# Substitutions in a minibinder against an ascorbate-specific PTS EIIA component

The target is the ascorbate-specific PTS system EIIA component of Facklamia hominis.

Target sequence: MSSFPIKIRFEDSSTNWQTAIRTASQSLLDENLITENYVDKMIQNVKDLGEYILLAPKIAMPHARPEDGSNTTAISFLKLKQAVPFDSGRLVSLFIVLATKNSEDHLELLAKVAQLIDSSEKIDQLIASKTPKDFLSLCQLFLQEEE

Starting binder: SKEEPIEDIAARLPIAYRFAKGSENFKEVIEDMEFFIDKVSKDFPEARKILEEAIKELKKAKTRKEILRIIKRAMKRIEKLNPKAKKLFKKFLQ

Computed backbone of the complex, before any changes:
């Protein structure tokens, strides 16, 4: 069971990976859970640190530090029907924006995300889901898989 | 702070572990780890060394059992380097 906000957004496509990160962040911005600076820093971190956010095949997990503009701990998903390439040519269909208020929560969210995407079958089911409700149900199912 | 990126670096290991347990598509995960090390781990030379050594061993591994052992060893080495990673790894050591 989640104790933090979860946002889920489906889109057909994105112009580029930078736009995808901004789109994935929009619900958190609209609720003042993160600032515009946080989004800018996530994009800048990819430019500065490379494609470290490519956590698993088809998956990107952008984030920044709490002091960059996160007011809370939250997670926002953007699922794209048409994958978007990063500069390396790697294709991403699922963006998972993490916002955290401290490093403890960051580790906890990272562990939960890893549990959602630790097999090709789980990733494919998340990407193939038809509605945000179905997507959320899959997330709840996969997180109940204790051990 | 520099601790946050090292935790993200460390997250690759439990994900790779789970892929090795349940998937034949493990080569792509190794390639992702190799790409990641090349692009982001320069500021963390001890963690980079641990991951580079693990990748060299993984490329030579012949069995799933050997792959799982290599990853688990690398996880324990990272845990000694950054004790905060223990929480992340505990959820994947089953």
């Amino acid at each position: 069971m989640s104790s933090f906000p979860i946002k889920i957004r489906f889109e057909d496509s994105s112009t580029n990976w930078q736009t995808a990160i901004r789109t994935a962040s929009q619900s958190l911005l609209d609720e003042n859970l993160i600032t515009e600076n946080y989004v800018d820093k996530m994009i800048q971190n990819v430019k500065d640190l490379g494609e470290y956010i490519l956590l698993a095949p088809k998956i990107a997990m952008p984030h920044a530090r709490p002091e960059d503009g996160s007011n809370t701990t939250a997670i926002s998903f953007l699922k794209l029907k048409q994958a978007v390439p990063f500069d390396s040519g790697r294709l991403v269909s699922l963006f998972i924006v993490l916002a955290t208020k401290n490093s403890e929560d960051h580790l906890e969210l990272l562990a939960k995300v890893a549990q959602l995407i630790d097999s090709s079958e789980k990733i494919d089911q998340l990407i193939a889901s038809k509605t945000p409700k179905d997507f959320l149900s899959l997330c709840q199912l996969f997180l109940q898989e204790e051990e | 702070s520099k601790e946050e990126p090292i935790e993200d670096i460390a997250a690759r290991l439990p994900i790779a572990y789970r892929f090795a347990k349940g998937s034949e598509n493990f080569k792509e995960v190794i390639e992702d780890m190799e790409f990641f090390i090349d692009k982001v781990s320069k500021d963390f030379p001890e963690a980079r060394k641990i991951l580079e050594e693990a990748i060299k061993e993984l490329k030579k591994a012949k069995t799933r059992k050997e792959i799982l052992r290599i990853i688990k060893r690398a996880m324990k080495r990272i845990e000694k380097l950054n004790p905060k990673a223990k929480k992340l790894f505990k959820k994947f050591l089953q």

Every structure and every verdict on binding here comes from prediction, with nothing measured.

## Step 1: F35K

F35K ranks far lower than the starting design. Phe35, on the binder's second helix, rests against target Ser88 and Arg90, and with lysine there the complex cannot be modelled reliably. Losing the ring while bringing a positive charge near Arg90 is a plausible cause.

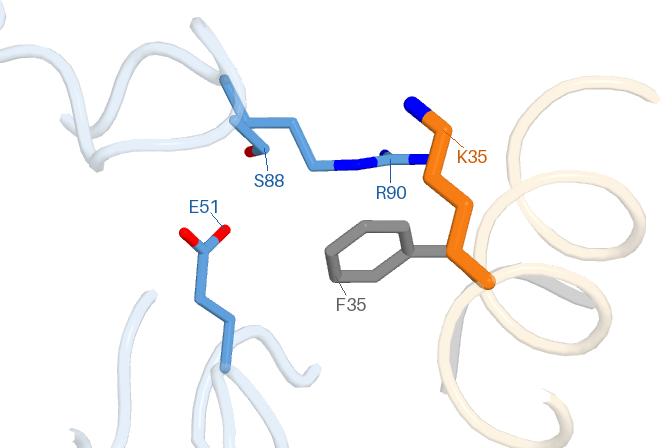
F35K overlaid on the earlier pose near target Glu51, Ser88 and Arg90, with the old side chain gray, the new one orange and target residues blue. Throughout, dashed lines are the polar contacts of just the one model drawn; only those that persist from model to model count as bonds in the text.

## Step 2: R12I and K91M

R12I with K91M ranks about level with the starting design and is not kept. On the binder's first helix, Arg12 hydrogen-bonds to the backbone of target Tyr52 and Leu54. Isoleucine cannot do that and retains only the contact with Leu55. On the fifth helix, Met91 reaches target Leu107, Glu108 and Ala111, where lysine had no lasting partner. The gain may offset the loss.

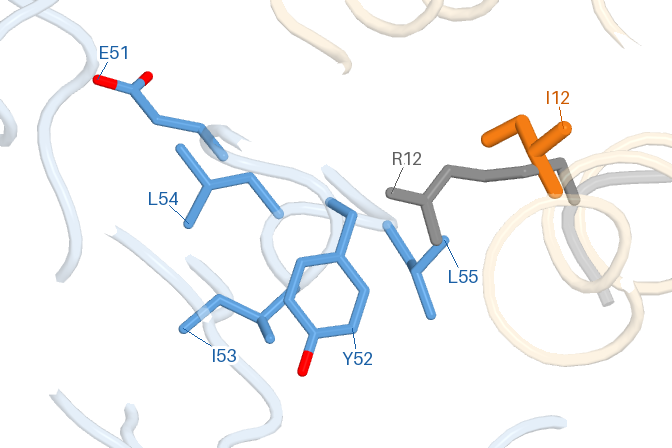
R12I beside the target stretch from Glu51 to Leu55.

## Step 3: S23N, V29A and D32N

Together, S23N, V29A and D32N rank lower, and no dependable pose emerges. Binder Asp32 forms a salt bridge with target Arg90 that neutral asparagine cannot reproduce, making it the likeliest suspect. Binder Val29 only grazes target Pro57 and Ser23 has no regular contact, though neither change can be cleared.

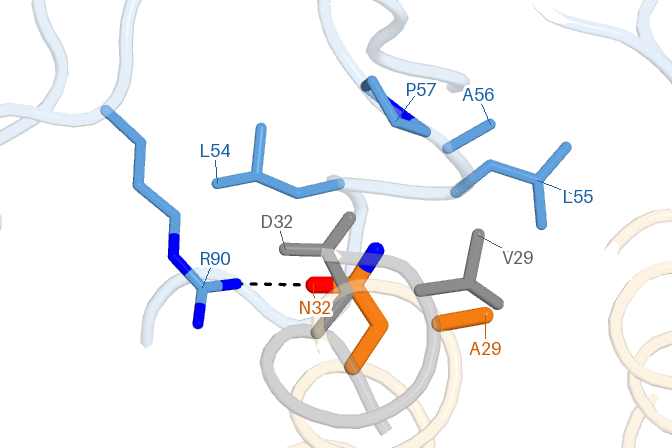
D32N and V29A near target Leu54, Leu55, Ala56, Pro57 and Arg90.

## Step 4: S23D, F35K and F36Y

S23D, F35K and F36Y are favored by the calculation, and this variant becomes the best design so far. Asp23, in a binder loop, gains hydrogen bonds to target Ser120, including its backbone. Binder Tyr36 keeps phenylalanine's contact with target Tyr52, extends to Gly50 and Glu51, and hydrogen-bonds to the Glu51 backbone.

Lys35 makes no consistent contact. Since F35K alone ranks far lower, its companions probably compensate for it.

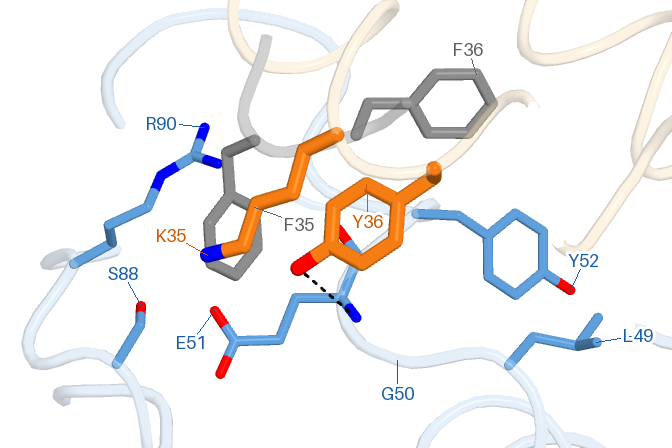
F36Y and F35K with target Leu49 through Tyr52, Ser88 and Arg90.

## Step 5: Y36F and L88K

The calculation strongly disfavors Y36F with L88K and cannot place the binder with confidence. Y36F removes the hydroxyl available to bond with the target's Glu51 backbone. L88K puts a charge where binder Leu88 meets target Leu110 and Ala111, a nonpolar surface poorly suited to lysine. Either could account for the drop.

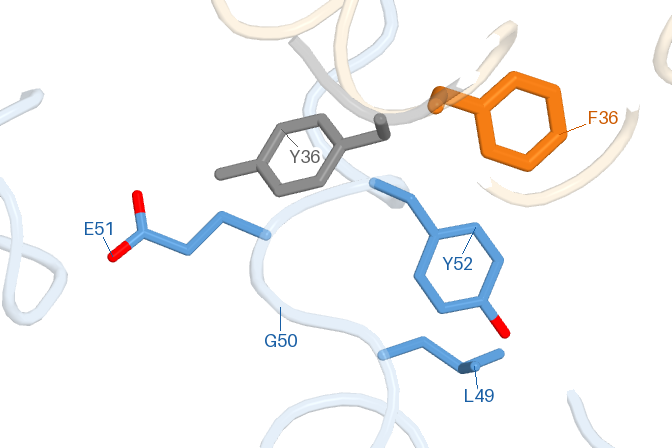
Y36F superimposed on the earlier pose, next to target Leu49 through Tyr52.

## Step 6: R12F, D32E, Y36R and K39L

R12F, D32E, Y36R and K39L rank lower than the best design so far. Binder Phe12 touches target Leu55 but lacks arginine's backbone hydrogen bonds. Glu32 keeps its charge yet loses the bridge to target Arg90, which suggests that side-chain length matters here. Arg36 still bonds to the target's Glu51 backbone but gives up the ring's packing, while Leu39 meets target Leu49 just as lysine does. The losses may add up.

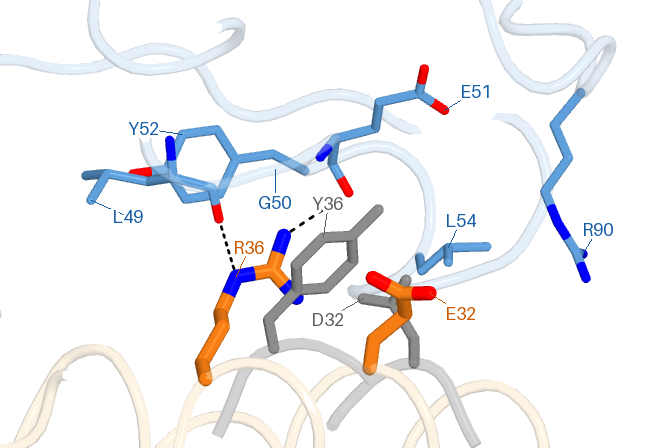
Y36R and D32E among target Leu49 through Tyr52, Leu54 and Arg90.

## Step 7: E4F, F19W and E28F

The combination E4F, F19W and E28F is disfavored. Binder residue 4 shifts from target His106 to His63 and Ala64. Trp19 leaves target Pro57, reaching Ile123 and hydrogen-bonding to the Ile117 backbone. Phe28 lies against target Ala56, Pro57 and Arg90 but forfeits glutamate's salt bridge. Binder Arg12 and Ile15 also lose contacts, so the added bulk may disturb how the first helix sits.

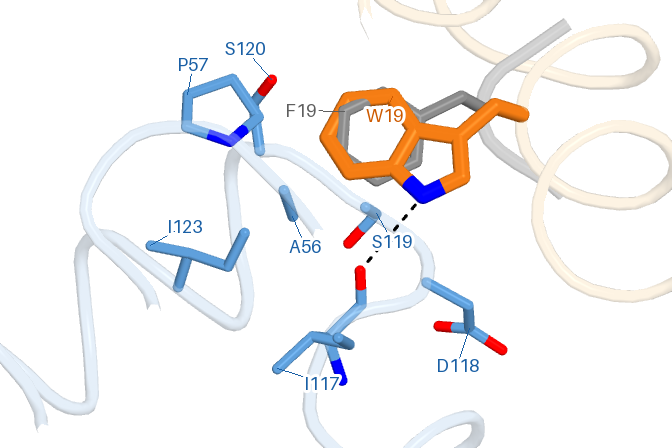
F19W surrounded by target Ala56, Pro57, Ile117 through Ser120 and Ile123.

## Step 8: A85L and L88F

A85L with L88F ranks higher, and both are carried forward. On the binder's fifth helix, Leu85 brushes target Leu107, which alanine does not steadily reach. Phe88 keeps leucine's contacts with target Leu110 and Ala111 and adds Ala114. Elsewhere, binder Phe92 settles against target Ala114 and Gln115, and binder Arg18 gains a salt bridge to Glu146. Larger hydrophobic side chains seem to cover this leucine- and alanine-rich target helix more fully.

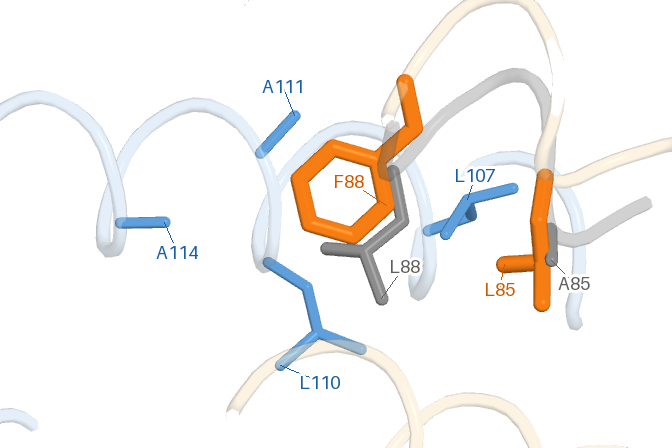
L88F and A85L facing target Leu107, Leu110, Ala111 and Ala114.

## Step 9: E4T, N25L, K84V and F92K

E4T, N25L, K84V and F92K rank much lower. Binder residue 4 loses target His106 and only skims Tyr52. Leu25 gives up asparagine's hydrogen bond to target Ser120 and its contact with Pro57, while Val84 preserves the contact with Leu107. Lys92 forms a salt bridge with target Asp118, but the ring's packing against Ala114 and Gln115 is gone. The new charge pair apparently cannot repay the combined losses.

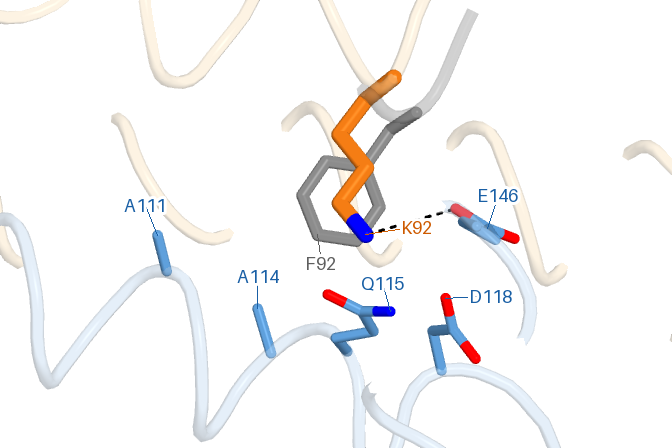
F92K near target Ala111, Ala114, Gln115, Asp118 and Glu146.

## Step 10: R18L, E28K and K35Y

R18L, E28K and K35Y are heavily disfavored by the calculation. Binder Leu18 still touches target Asp118 but cannot form arginine's salt bridges to Asp118 and Glu146. E28K turns a salt bridge with target Arg90 into a meeting of positive charges. Tyr35 removes a similar repulsion and hydrogen-bonds to the target's Glu51 backbone, yet the broken charge pairs probably outweigh this.

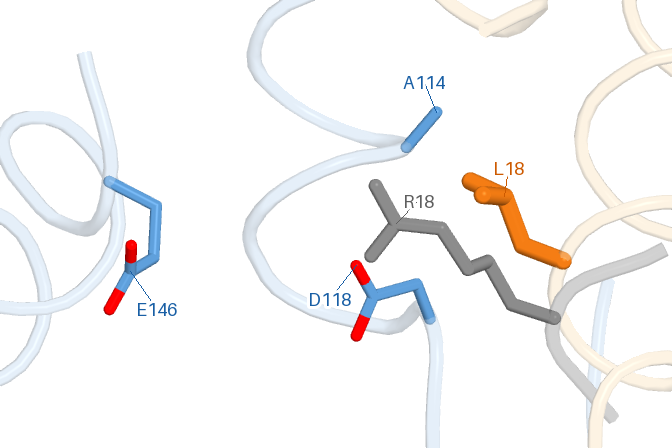
R18L with target Ala114, Asp118 and Glu146.

## Step 11: D8E, R18L, E28R and K39A

With D8E, R18L, E28R and K39A, the design ranks far lower and has no trustworthy pose. Binder Asp8 hydrogen-bonds to target His63 and His106, an arrangement that longer glutamate may not fit. Alanine at 39 has less reach toward target Leu49. As in step 10, the binder loses Arg18 and turns residue 28 positive, so that shared pattern is suspect.

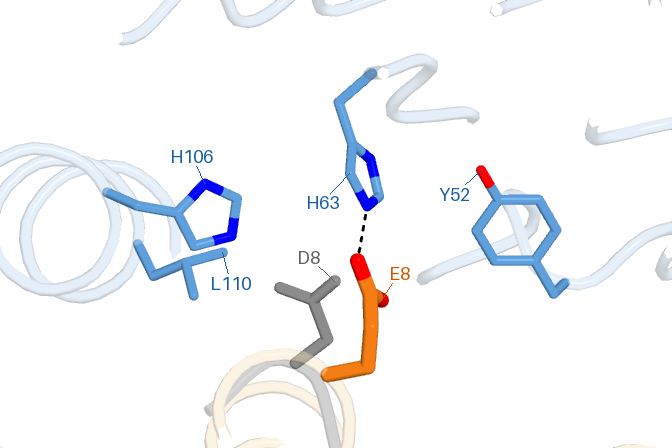
D8E near target Tyr52, His63, His106 and Leu110.

## Step 12: E28K, L85F and F92K

E28K, L85F and F92K rank lower as a set. Binder Phe85 makes fuller contact with target Leu107, but neither lysine finds a stable partner. Residue 28 loses target Pro57 and Arg90, and residue 92 loses Ala114, Gln115 and Asp118. The Lys92 salt bridge of step 9 does not recur, so it looks like an unreliable replacement for aromatic packing.

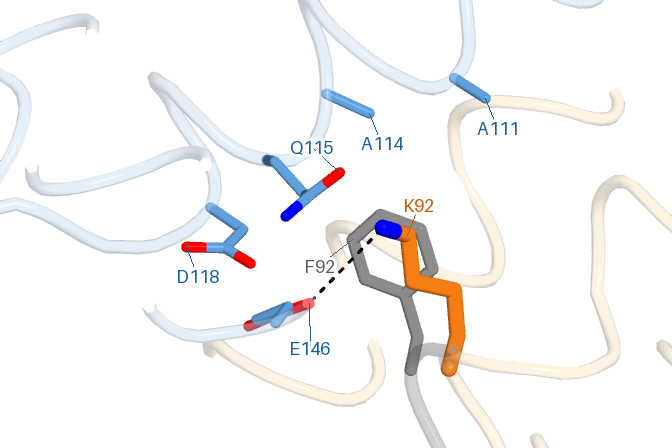
F92K alongside target Ala111, Ala114, Gln115, Asp118 and Glu146.

## Step 13: E4N and I15A

The calculation sharply disfavors E4N with I15A, leaving the binder's placement uncertain. Binder Ile15 sits against target Leu55, Ala114 and Ile117, and alanine would probably leave a gap in that hydrophobic cluster. However, E4N also alters a residue that touches target His106, and the effects cannot be separated.

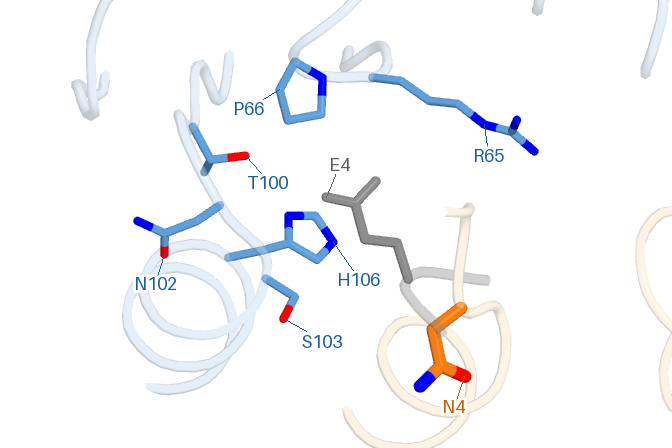
E4N laid onto the earlier pose, near target Arg65, Pro66, Thr100, Asn102, Ser103 and His106.

## Step 14: V29I

V29I ranks higher on its own and is kept. Isoleucine's extra carbon turns a glancing contact with target Pro57 into a proper one, plausibly improving the nonpolar fit of the binder's second helix. The neighboring binder loop also adjusts, with Glu24 taking over hydrogen bonding to target Ser120 from Asp23 and Asn25, and that shift may contribute.

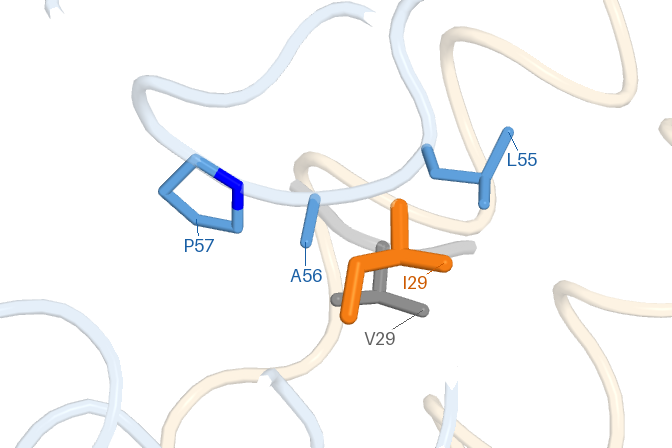
V29I next to target Leu55, Ala56 and Pro57.

## Step 15: P5L, E7Q, P14A and E28D

P5L, E7Q, P14A and E28D are favored over the best design so far and carried forward. Binder Gln7 keeps the contact with target Leu107, adds Ser103 and His106, and hydrogen-bonds to the Ser103 backbone. Binder Glu3 and Glu4 also engage Ser103.

Neither Leu5 nor Ala14 holds a target contact, and proline's contact from position 5 to target Leu49 is lost. Removing prolines may steady the first helix, which contacts alone cannot show. Asp28 stays against target Pro57 and Arg90 without the salt bridge, so that bridge appears dispensable here. Binder Ile29 now touches target Ala56 instead of Pro57, and bonding to Ser120 returns to Asp23 and Asn25.

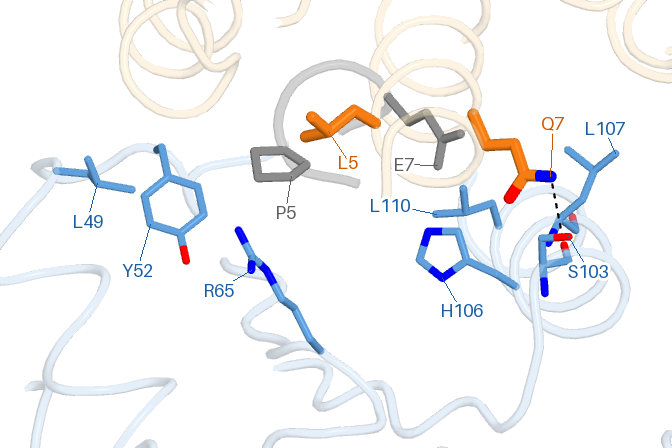
E7Q and P5L with target Leu49, Tyr52, Arg65, Ser103, His106, Leu107 and Leu110.

## The resulting design

The step 15 design is the best overall. It ranks far higher than the start, and its interface is predicted with confidence. It carries P5L, E7Q, P14A, S23D, E28D, V29I, F35K, F36Y, A85L and L88F.

Final binder: SKEELIQDIAARLAIAYRFAKGDENFKDIIEDMEKYIDKVSKDFPEARKILEEAIKELKKAKTRKEILRIIKRAMKRIEKLNPKLKKFFKKFLQ

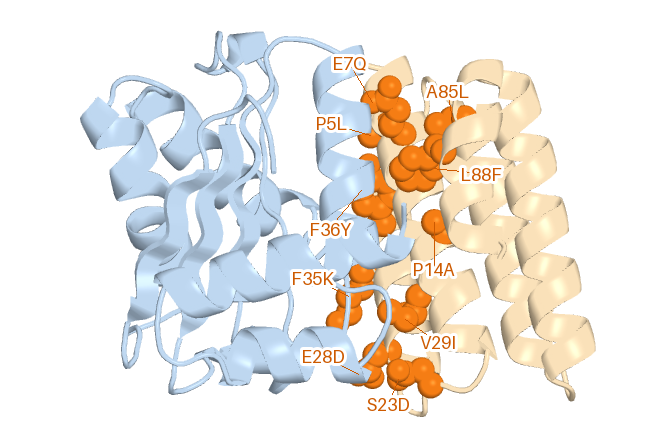
The whole final complex, with the target pale blue, the binder pale orange and side chains that differ from the start as orange spheres.

## What this target wants from a binder

The predictions favor hydrophobic coverage of target Leu55, Leu107, Leu110, Ala111, Ala114 and Ile117, supplied by binder Ala11, Ile15, Leu85, Phe88 and Phe92. They also favor isoleucine over valine at binder position 29, beside target Ala56 and Pro57. That is the only gain traced to a single substitution, so other preferences are inferred from combinations and contacts.

Around this core, the higher-ranking designs use matched polar groups. Binder Asp8 bonds to target His63 and His106, Gln7 to Ser103, and Asp23 and Asn25 to Ser120. Binder Arg18 pairs with target Asp118 and Glu146, while Asp32 pairs with Arg90. Binder Tyr36 provides a ring against target Tyr52. Arg12 bonds to the nearby target backbone, although a variant with Ile12 and Met91 ranks about equally.

The predictions argue against variants with a positive residue at binder position 28, lysine at 88 or 92, alanine at 15, or replacements for Arg18 or Asp32. Lysine at 35 is tolerated alongside Asp23 and Tyr36, but strongly disfavored when introduced alone.